Student: What chemical problem does this site on an ATP-dependent helicase from Pseudomonadota pose for a binder?

Tutor: It mixes greasy side chains with acids, bases and loop backbone. A binder has to cover the oily parts without leaving buried polar groups short of partners.

Student: The target, possibly one domain of the protein, is: MSRCQARPRGRREPHTVSLFDGPVPVIGLFRNEAEEAAAVGAWIAERLREGCAPDEVGILVRPQGEVARPRAAVKAAGAKGTEFDEKVEVVPGAVSISQMHLAKGLEFRAVAVMACDDEVLPLQERVESVTDEADLEEVYETERHLLYVACTRARDNLWVSGAGAGSEFLRDVTG

The starting 70-residue minibinder is: EIDVDKLTLDEFNYYARKYQKELNKPKDFKKLVKNDPDFDIEELIETIEKNIRNSKLFKFFKKLFKMLLQ

Co-folded model of the target and the binder:
Amino acid sequence: MSRCQARPRGRREPHTVSLFDGPVPVIGLFRNEAEEAAAVGAWIAERLREGCAPDEVGILVRPQGEVARPRAAVKAAGAKGTEFDEKVEVVPGAVSISQMHLAKGLEFRAVAVMACDDEVLPLQERVESVTDEADLEEVYETERHLLYVACTRARDNLWVSGAGAGSEFLRDVTG
Amino acid sequence: EIDVDKLTLDEFNYYARKYQKELNKPKDFKKLVKNDPDFDIEELIETIEKNIRNSKLFKFFKKLFKMLLQ
């Protein structure tokens, strides 16, 4: 008979300085958007099954035009989603969907950064809007900064993905 | 000379603050910075220090920081 007291192994550890050996960030490229969304949906469902509340999950994309991909992932996970606008409000019981630039100041237990495709990150529109090399370097620097902000919203679990040809930034961090 | 992969959390935060000073230099091109977040590395560092417990995630954040330095 196993003995269980009120205090023994259930007592919280006051390890305020130690990092634990936690989950490895997932980085993946998928043939198309549907396969990416299905994979992210499965990943989200696993986080929920592990005890993460839906409102502790965030999905981030670079431009508004890619928001359909997080929607598909949330649907594939069997979860409810809520999309941020400038009000940036987490809704209990719903997975948050947002653009990267709205994510500052937020934190989630699990974050999926989707749609890290070629021509989406860095945003092709910004790249094409400049002709001066110094301005182009600043566009790239700012776009890398947005990816950094997006990924650092995660406390425990991070997923980063794209479809088709991946963002050069993904190749840079995997290399 | 900085080996980002070997940085402790305190060392990482030190270099992240130095990077923030370079990033916040005046930017002259318009519209390209509209809707970009103000990068507040102190807020980010406080969040990481308070909440990060996953050493593999911290290792990945160091890779991302190396990308910013290039």
């Amino acid at each position: 008979m196993s003995r269980c007291q009120a205090r023994p192994r259930g007592r919280r550890e006051p390890h305020t300085v130690s990092l634990f050996d936690g989950p490895v960030p997932v980085i993946g490229l998928f043939r198309n958007e549907a396969e990416e969304a299905a994979a992210v949906g499965a990943w989200i469902a696993e986080r929920l099954r592990e005890g993460c509340a839906p409102d502790e999950v965030g999905i981030l994309v670079r431009p508004q035009g890619e928001v359909a991909r997080p929607r598909a992932a949330v649907k594939a996970a069997g979860a409810k989603g809520t999309e941020f606008d400038e009000k940036v409000e987490v809704v209990p019981g719903a997975v948050s969907i947002s653009q990267m630039h709205l994510a500052k100041g937020l934190e989630f237990r699990a974050v999926a950064v989707m749609a890290c495709d070629d021509e989406v990150l860095p945003l092709q529109e910004r790249v094409e809007s400049v002709t001066d090399e110094a301005d182009l370097e600043e566009v790239y620097e700012t776009e890398r900064h947005l990816l950094y902000v997006a990924c650092t919203r995660a406390r425990d679990n991070l997923w980063v993905s794209g479809a088709g040809a991946g963002s050069e930034f993904l190749r840079d961090v995997t290399g | 000379e900085i080996d980002v992969d070997k940085l402790t959390l305190d060392e990482f935060n030190y270099y992240a603050r130095k990077y923030q000073k370079e990033l916040n230099k005046p930017k002259d091109f318009k519209k390209l910075v509209k809707n970009d977040p103000d990068f507040d590395i102190e807020e980010l560092i406080e969040t990481i220090e308070k909440n990060i417990r996953n050493s593999k995630l911290f290792k990945f954040f160091k890779k991302l920081f190396k990308m910013l330095l290039q």

Tutor: Every structure and outcome here is a computer prediction, and none is a measurement. The starting design has no reliably predicted binding position.

Student: What happens with I48T in the binder's third helix and L57H in the following loop?

Tutor: Predicted affinity increases greatly, and this becomes the working design. A defined complex appears, with T48 against the target's Y148 and T152 and hydrogen-bonded to R153. H57 lies against the target's P25 and N157 and hydrogen-bonds to the backbone of P23, D156 and L158. Both new side chains offer polar groups their predecessors lack, though their contributions can't be separated.

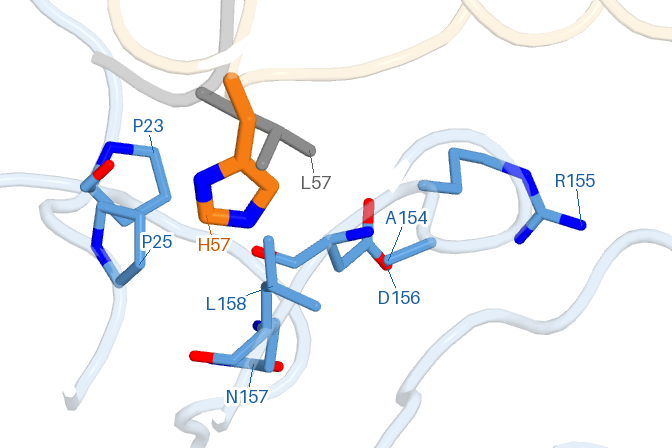
L57H, with the old side chain gray, the new one orange and target residues blue, including P23, P25 and D156. These views use one predicted model apiece and draw its polar contacts as dashes; some don't hold up in repeat predictions, and the text doesn't count them.

Student: And F12Q with Y19I, in the first helix?

Tutor: That variant ranks far worse. F12 only grazes the target's Y148, and Q12 has no lasting contact. I19 rests on Y148, whereas Y19 brushes E141 and H145. Binder D28 also leaves target E138 and V139, so perhaps removing these rings disturbs the binder's own packing.

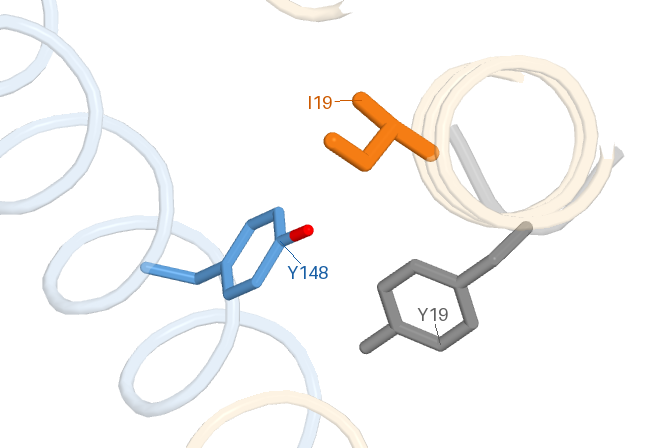
Y19I near target Y148, with the old binder superimposed on the new pose.

Student: What about N51L in the third helix and K63V in the fourth?

Tutor: The pair comes out far behind in the prediction, and the complex is no longer confidently placed. N51 hydrogen-bonds to the backbone of target L106 and T152, which a leucine side chain cannot do. K63 merely skims target V173, so I suspect N51L, although it isn't isolated.

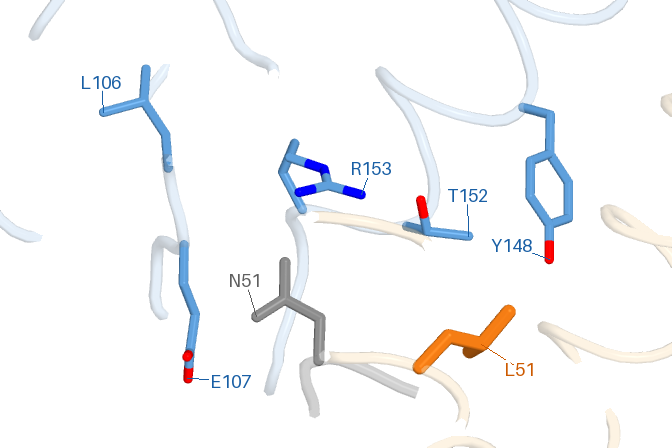
N51L near target L106 and T152, overlaid on the earlier pose.

Student: Does reversing a charge in the first helix, K21E, matter?

Tutor: Predicted affinity is about the same, so the working design stays. Neither side chain keeps a contact with the target, which probably explains the tolerance.

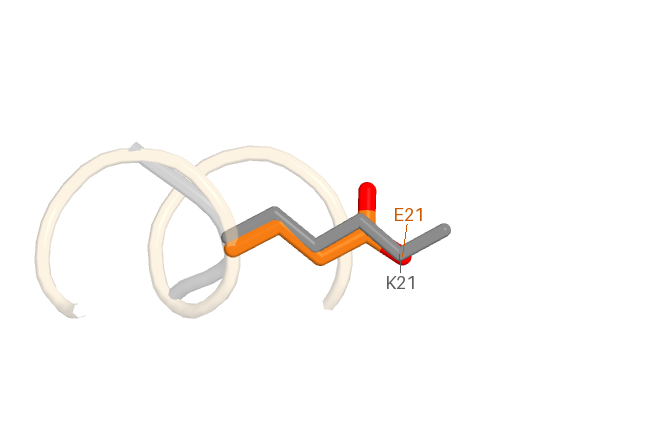
K21E, with no target residue near enough to draw.

Student: How do L44V and F61W fare, in the third and fourth helices?

Tutor: The modelled interaction gets much weaker. L44 spans the target's K104 and V149, while the shorter valine keeps V149, loses K104 and makes a backbone hydrogen bond to R153. F61 covers target C151 and T152, and tryptophan shifts to T152 and L158. Either size change could spoil the fit.

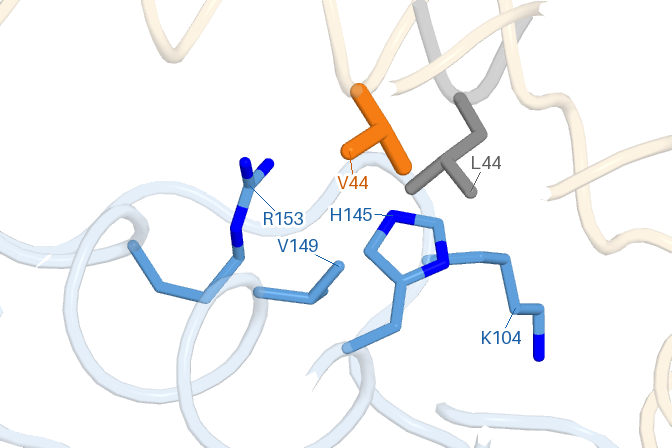
L44V beside target K104, V149 and R153.

Student: What does T48Y do?

Tutor: It ranks far worse. Tyrosine hydrogen-bonds to the target's H145 and lies against V149 and R153, but gives up threonine's bond to R153 and its packing on Y148 and T152. Binder L44 also loses target V149, which suggests the ring crowds its neighbors.

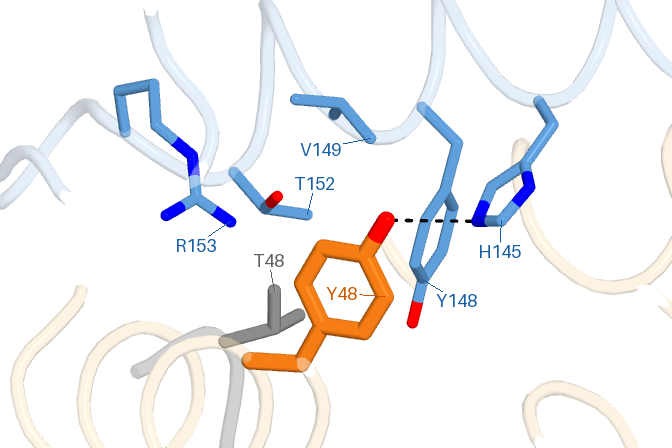
T48Y among target H145, Y148, T152 and R153.

Student: And L44T with F61T?

Tutor: Predicted affinity decreases. T44 still reaches the target's K104 and V149, but T61 only brushes Y148 and T152, leaving C151. Binder S55 also loses its bonds to the backbone of target A154 and R155. Smaller, more polar side chains plausibly cover this surface less well.

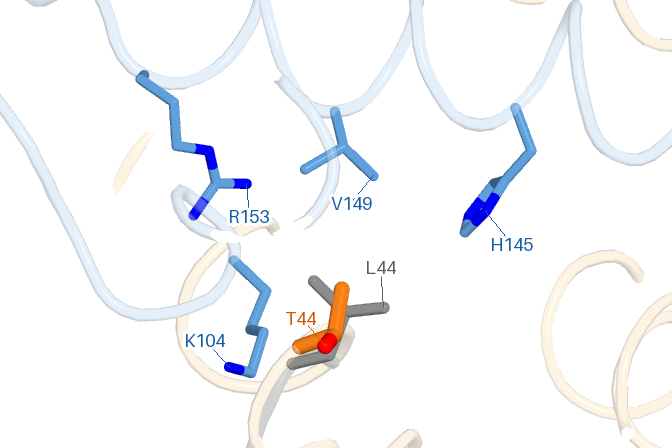
L44T beside target K104 and V149.

Student: What about A16L in the first helix with I52V in the third?

Tutor: This variant comes out behind in the prediction. L16 settles on the target's Y148, which alanine hardly reaches, but V52 loosens isoleucine's hold on T152, and binder T48 loses Y148. The added contact may simply displace an existing one.

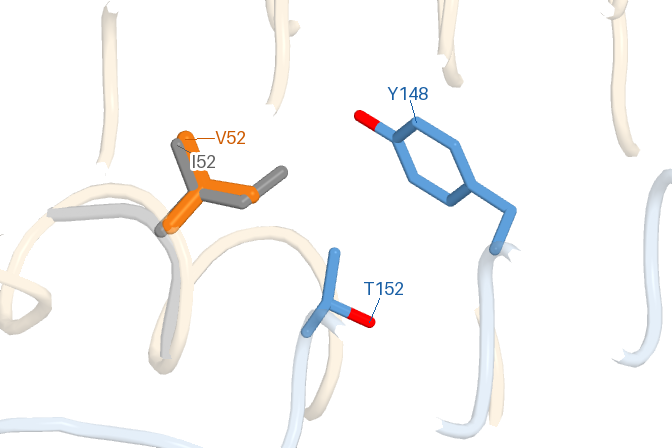
I52V next to target Y148 and T152.

Student: What happens with F60K, in the fourth helix?

Tutor: Predicted affinity decreases sharply, and no dependable pose remains. F60 sits in a hydrophobic patch formed by the target's P25, I27, C151, L158 and V173. Lysine removes the ring and brings a charge that is probably costly to bury there.

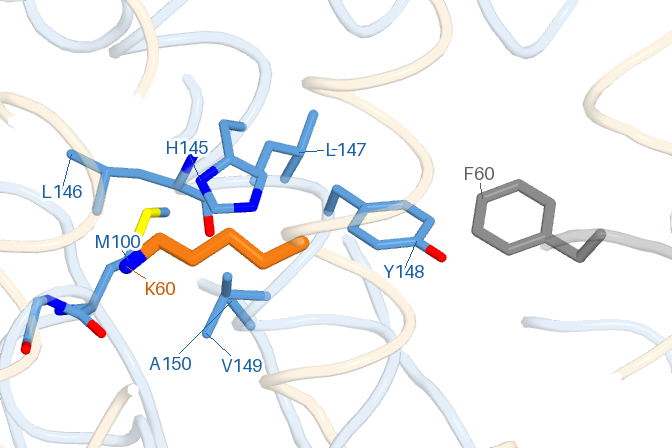
F60K overlaid on the earlier pose, with target H101 and H145 through A150 among the residues drawn.

Student: And P26S, in the loop after the first helix, with I41K in the third helix?

Tutor: The modelled interaction gets stronger, and both substitutions enter the working design. Serine touches the target's E138 more lightly than proline, while binder K27 gains a salt bridge to target D135. Position 41 has no lasting target contact either way. A freer loop might let K27 reach, or lysine might suit an exposed position, but neither effect is isolated.

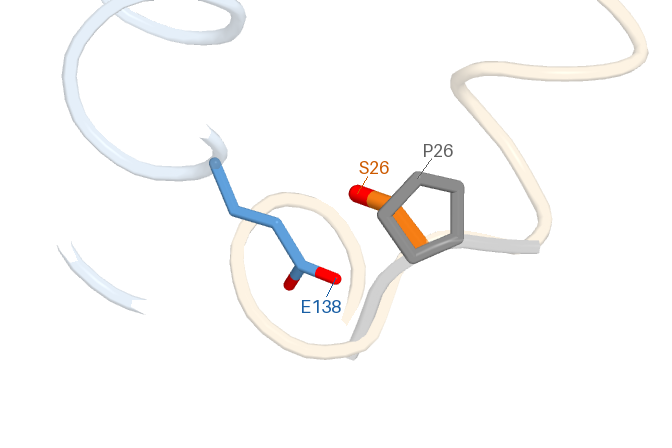
P26S beside target E138.

Student: What about Q20M in the first helix and L64W in the fourth?

Tutor: They rank far worse. Methionine still lies on the target's H145 but lacks glutamine's hydrogen bond. W64 keeps leucine's contacts with target L147, Y148, C151 and V173 and adds V160, yet binder F60 loses C151. The missing bond, crowding by tryptophan or both could be responsible.

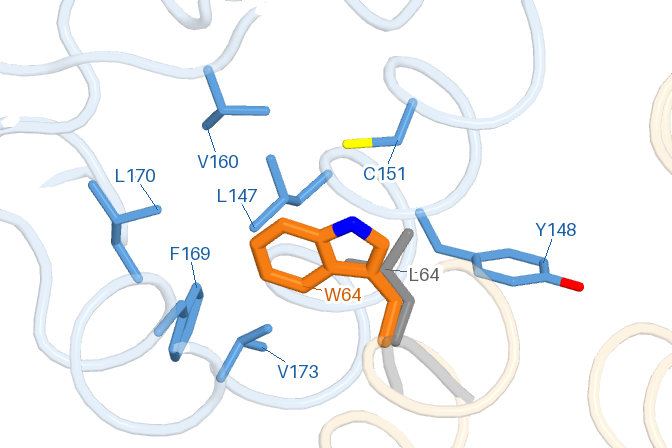
L64W among target L147, Y148, C151, V160 and V173.

Student: How does N24L, at the end of the first helix, do?

Tutor: It comes out ahead in the prediction and joins the working design. Asparagine has no persistent contact, whereas leucine grazes the target's H145, and neighboring binder L23 now rests on target E141. These changes are modest, so leucine's preference for helices may also help.

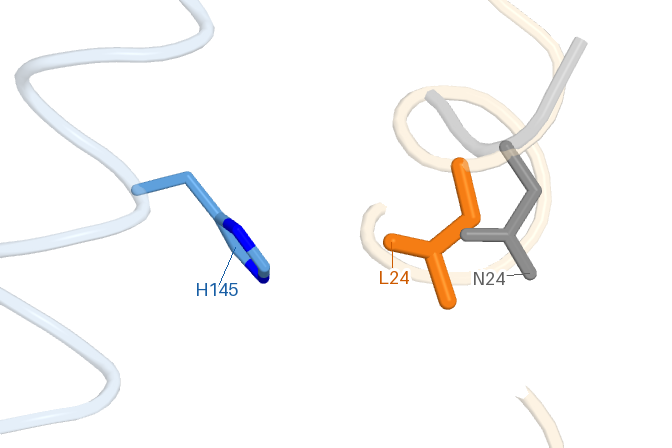
N24L near target H145.

Student: What does F60Q do?

Tutor: The modelled interaction gets much weaker. Of the target's hydrophobic patch, glutamine only brushes P25, and binder H57 loses its own contact with that proline. Since glutamine is neutral, the common problem with F60K appears to be replacing a large nonpolar ring with a polar chain.

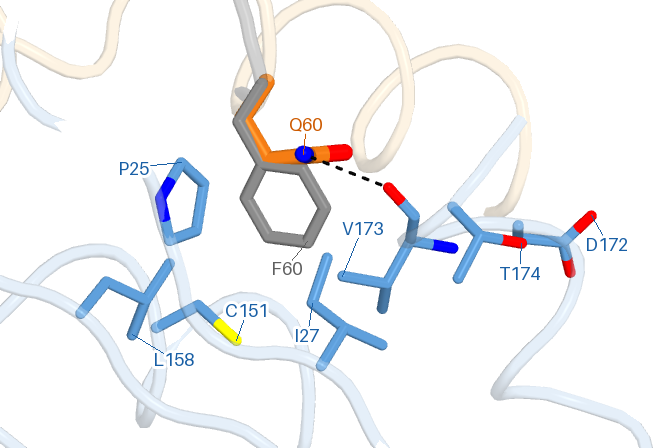
F60Q by target P25, I27, C151, L158 and V173.

Student: And D28N in the second helix with Q70M at the binder's tail?

Tutor: The ranking is essentially unchanged, and neither is kept. N28 loses aspartate's salt bridge to the target's R126 and hydrogen bond to T142, but stays on E138 and V139 and adds a bond to E138. M70 replaces a hydrogen bond to target D172 with packing. The trades may roughly balance.

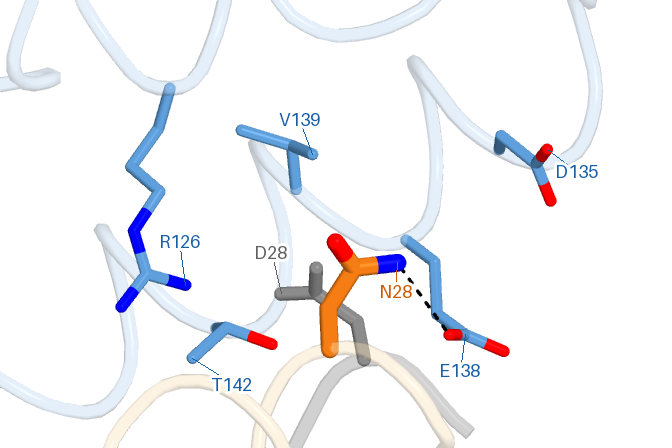
D28N near target R126, E138, V139 and T142.

Student: What about S26L with Q70N?

Tutor: Predicted affinity holds about level, so the working design stands. L26 lies against the target's E138 and E141, more contact than serine makes, while the shorter N70 loses the bond to target D172. Binder K56 also loses its salt bridge to target D156, possibly offsetting any gain.

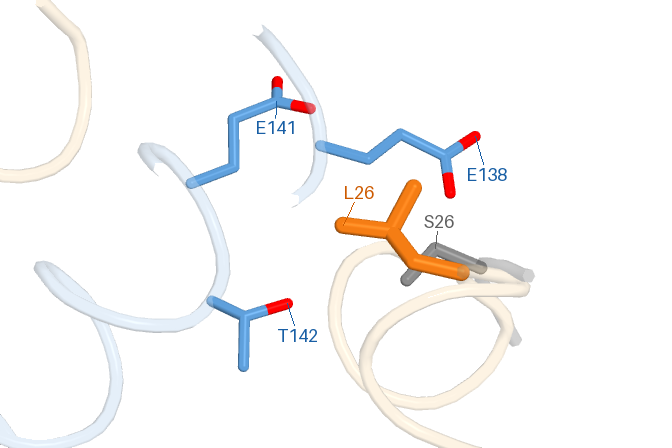
S26L beside target E138, E141 and T142.

Student: How does D28Y fare?

Tutor: It ranks about the same and isn't carried forward. Tyrosine forfeits the salt bridge to the target's R126, but spreads over V130, D135, E138 and V139 and hydrogen-bonds to D135. Together with D28N, this suggests the negative charge is replaceable.

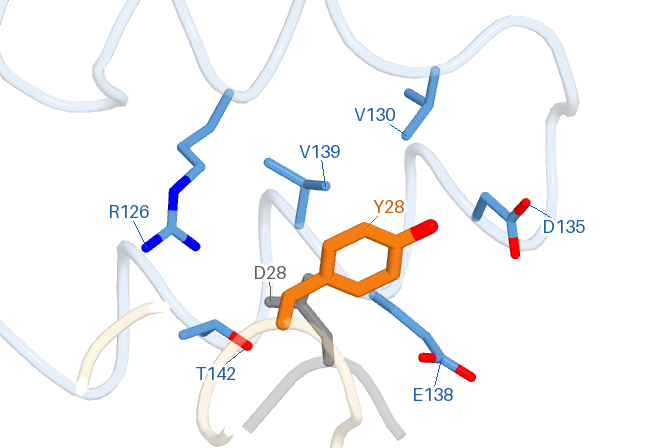
D28Y among target R126, V130, D135, E138 and V139.

Student: And L44S?

Tutor: Predicted affinity decreases. Serine loses the target's V149 and scarcely reaches K104, and binder T47 loses its bond to the K104 backbone. This variant isolates position 44, and it agrees with those carrying valine and threonine: leucine's length and hydrophobic bulk seem to matter.

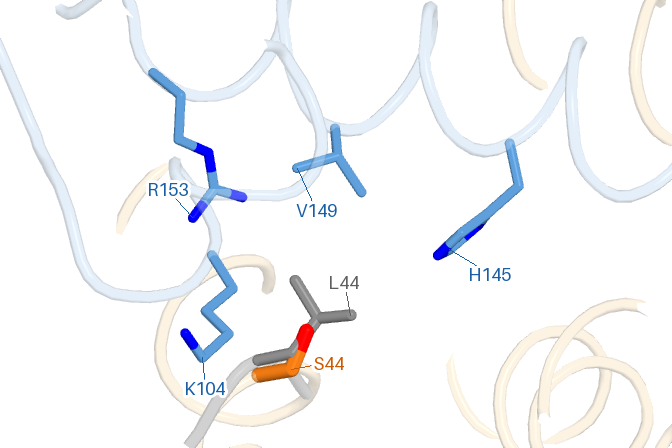
L44S near target K104 and V149.

Student: What about L23I, in the first helix, together with F60Q?

Tutor: That combination comes out far behind in the prediction. Isoleucine keeps leucine's contacts with the target's E141 and H145, while Q60 has no stable hold on the target. F60Q alone carries a large penalty, so this says little about L23I.

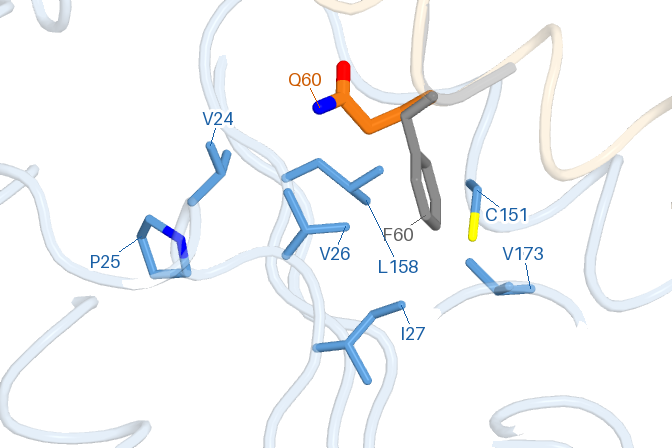
F60Q with target P25, I27, C151, L158 and V173.

Student: Which design ranks best overall?

Tutor: The one carrying N24L, P26S, I41K, I48T and L57H. It ranks far better than the start and has a confidently predicted interface.

Its sequence is: EIDVDKLTLDEFNYYARKYQKELLKSKDFKKLVKNDPDFDKEELIETTEKNIRNSKHFKFFKKLFKMLLQ

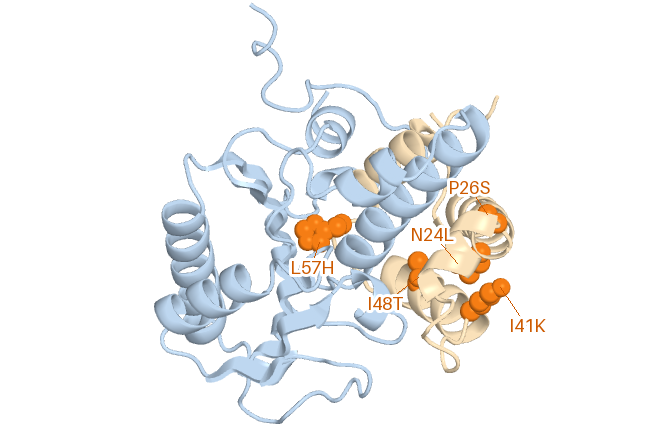
The final complex, with the target pale blue, the binder pale orange and side chains that differ from the start as orange spheres.

Student: So what does this target want from a binder?

Tutor: The predictions favor a hydrophobic core with well-placed hydrogen bonds beside it. Binder F60 has the clearest support, filling the patch around target P25, I27 and L158. Binder F61, L64, M67 and L68 extend the nonpolar cover along the target helix from R144 to T152, though none is tested singly. Leucine is favored at binder position 44, against target K104 and V149, and at 24, near target H145.

On the polar side, they favor a small threonine at binder position 48, bonded to target R153. Binder N51 and H57 satisfy target backbone groups, and binder Q20 bonds to target H145, although the evidence for these comes from paired substitutions. Binder positions 21 and 28 look more tolerant, as do 26 and 70 in the pairs tried.

The changes to avoid are polar side chains at binder position 60, a short one at 44 and a bulky ring at 48. Larger residues that reach more of the target bring no predicted gain here when they displace their neighbors.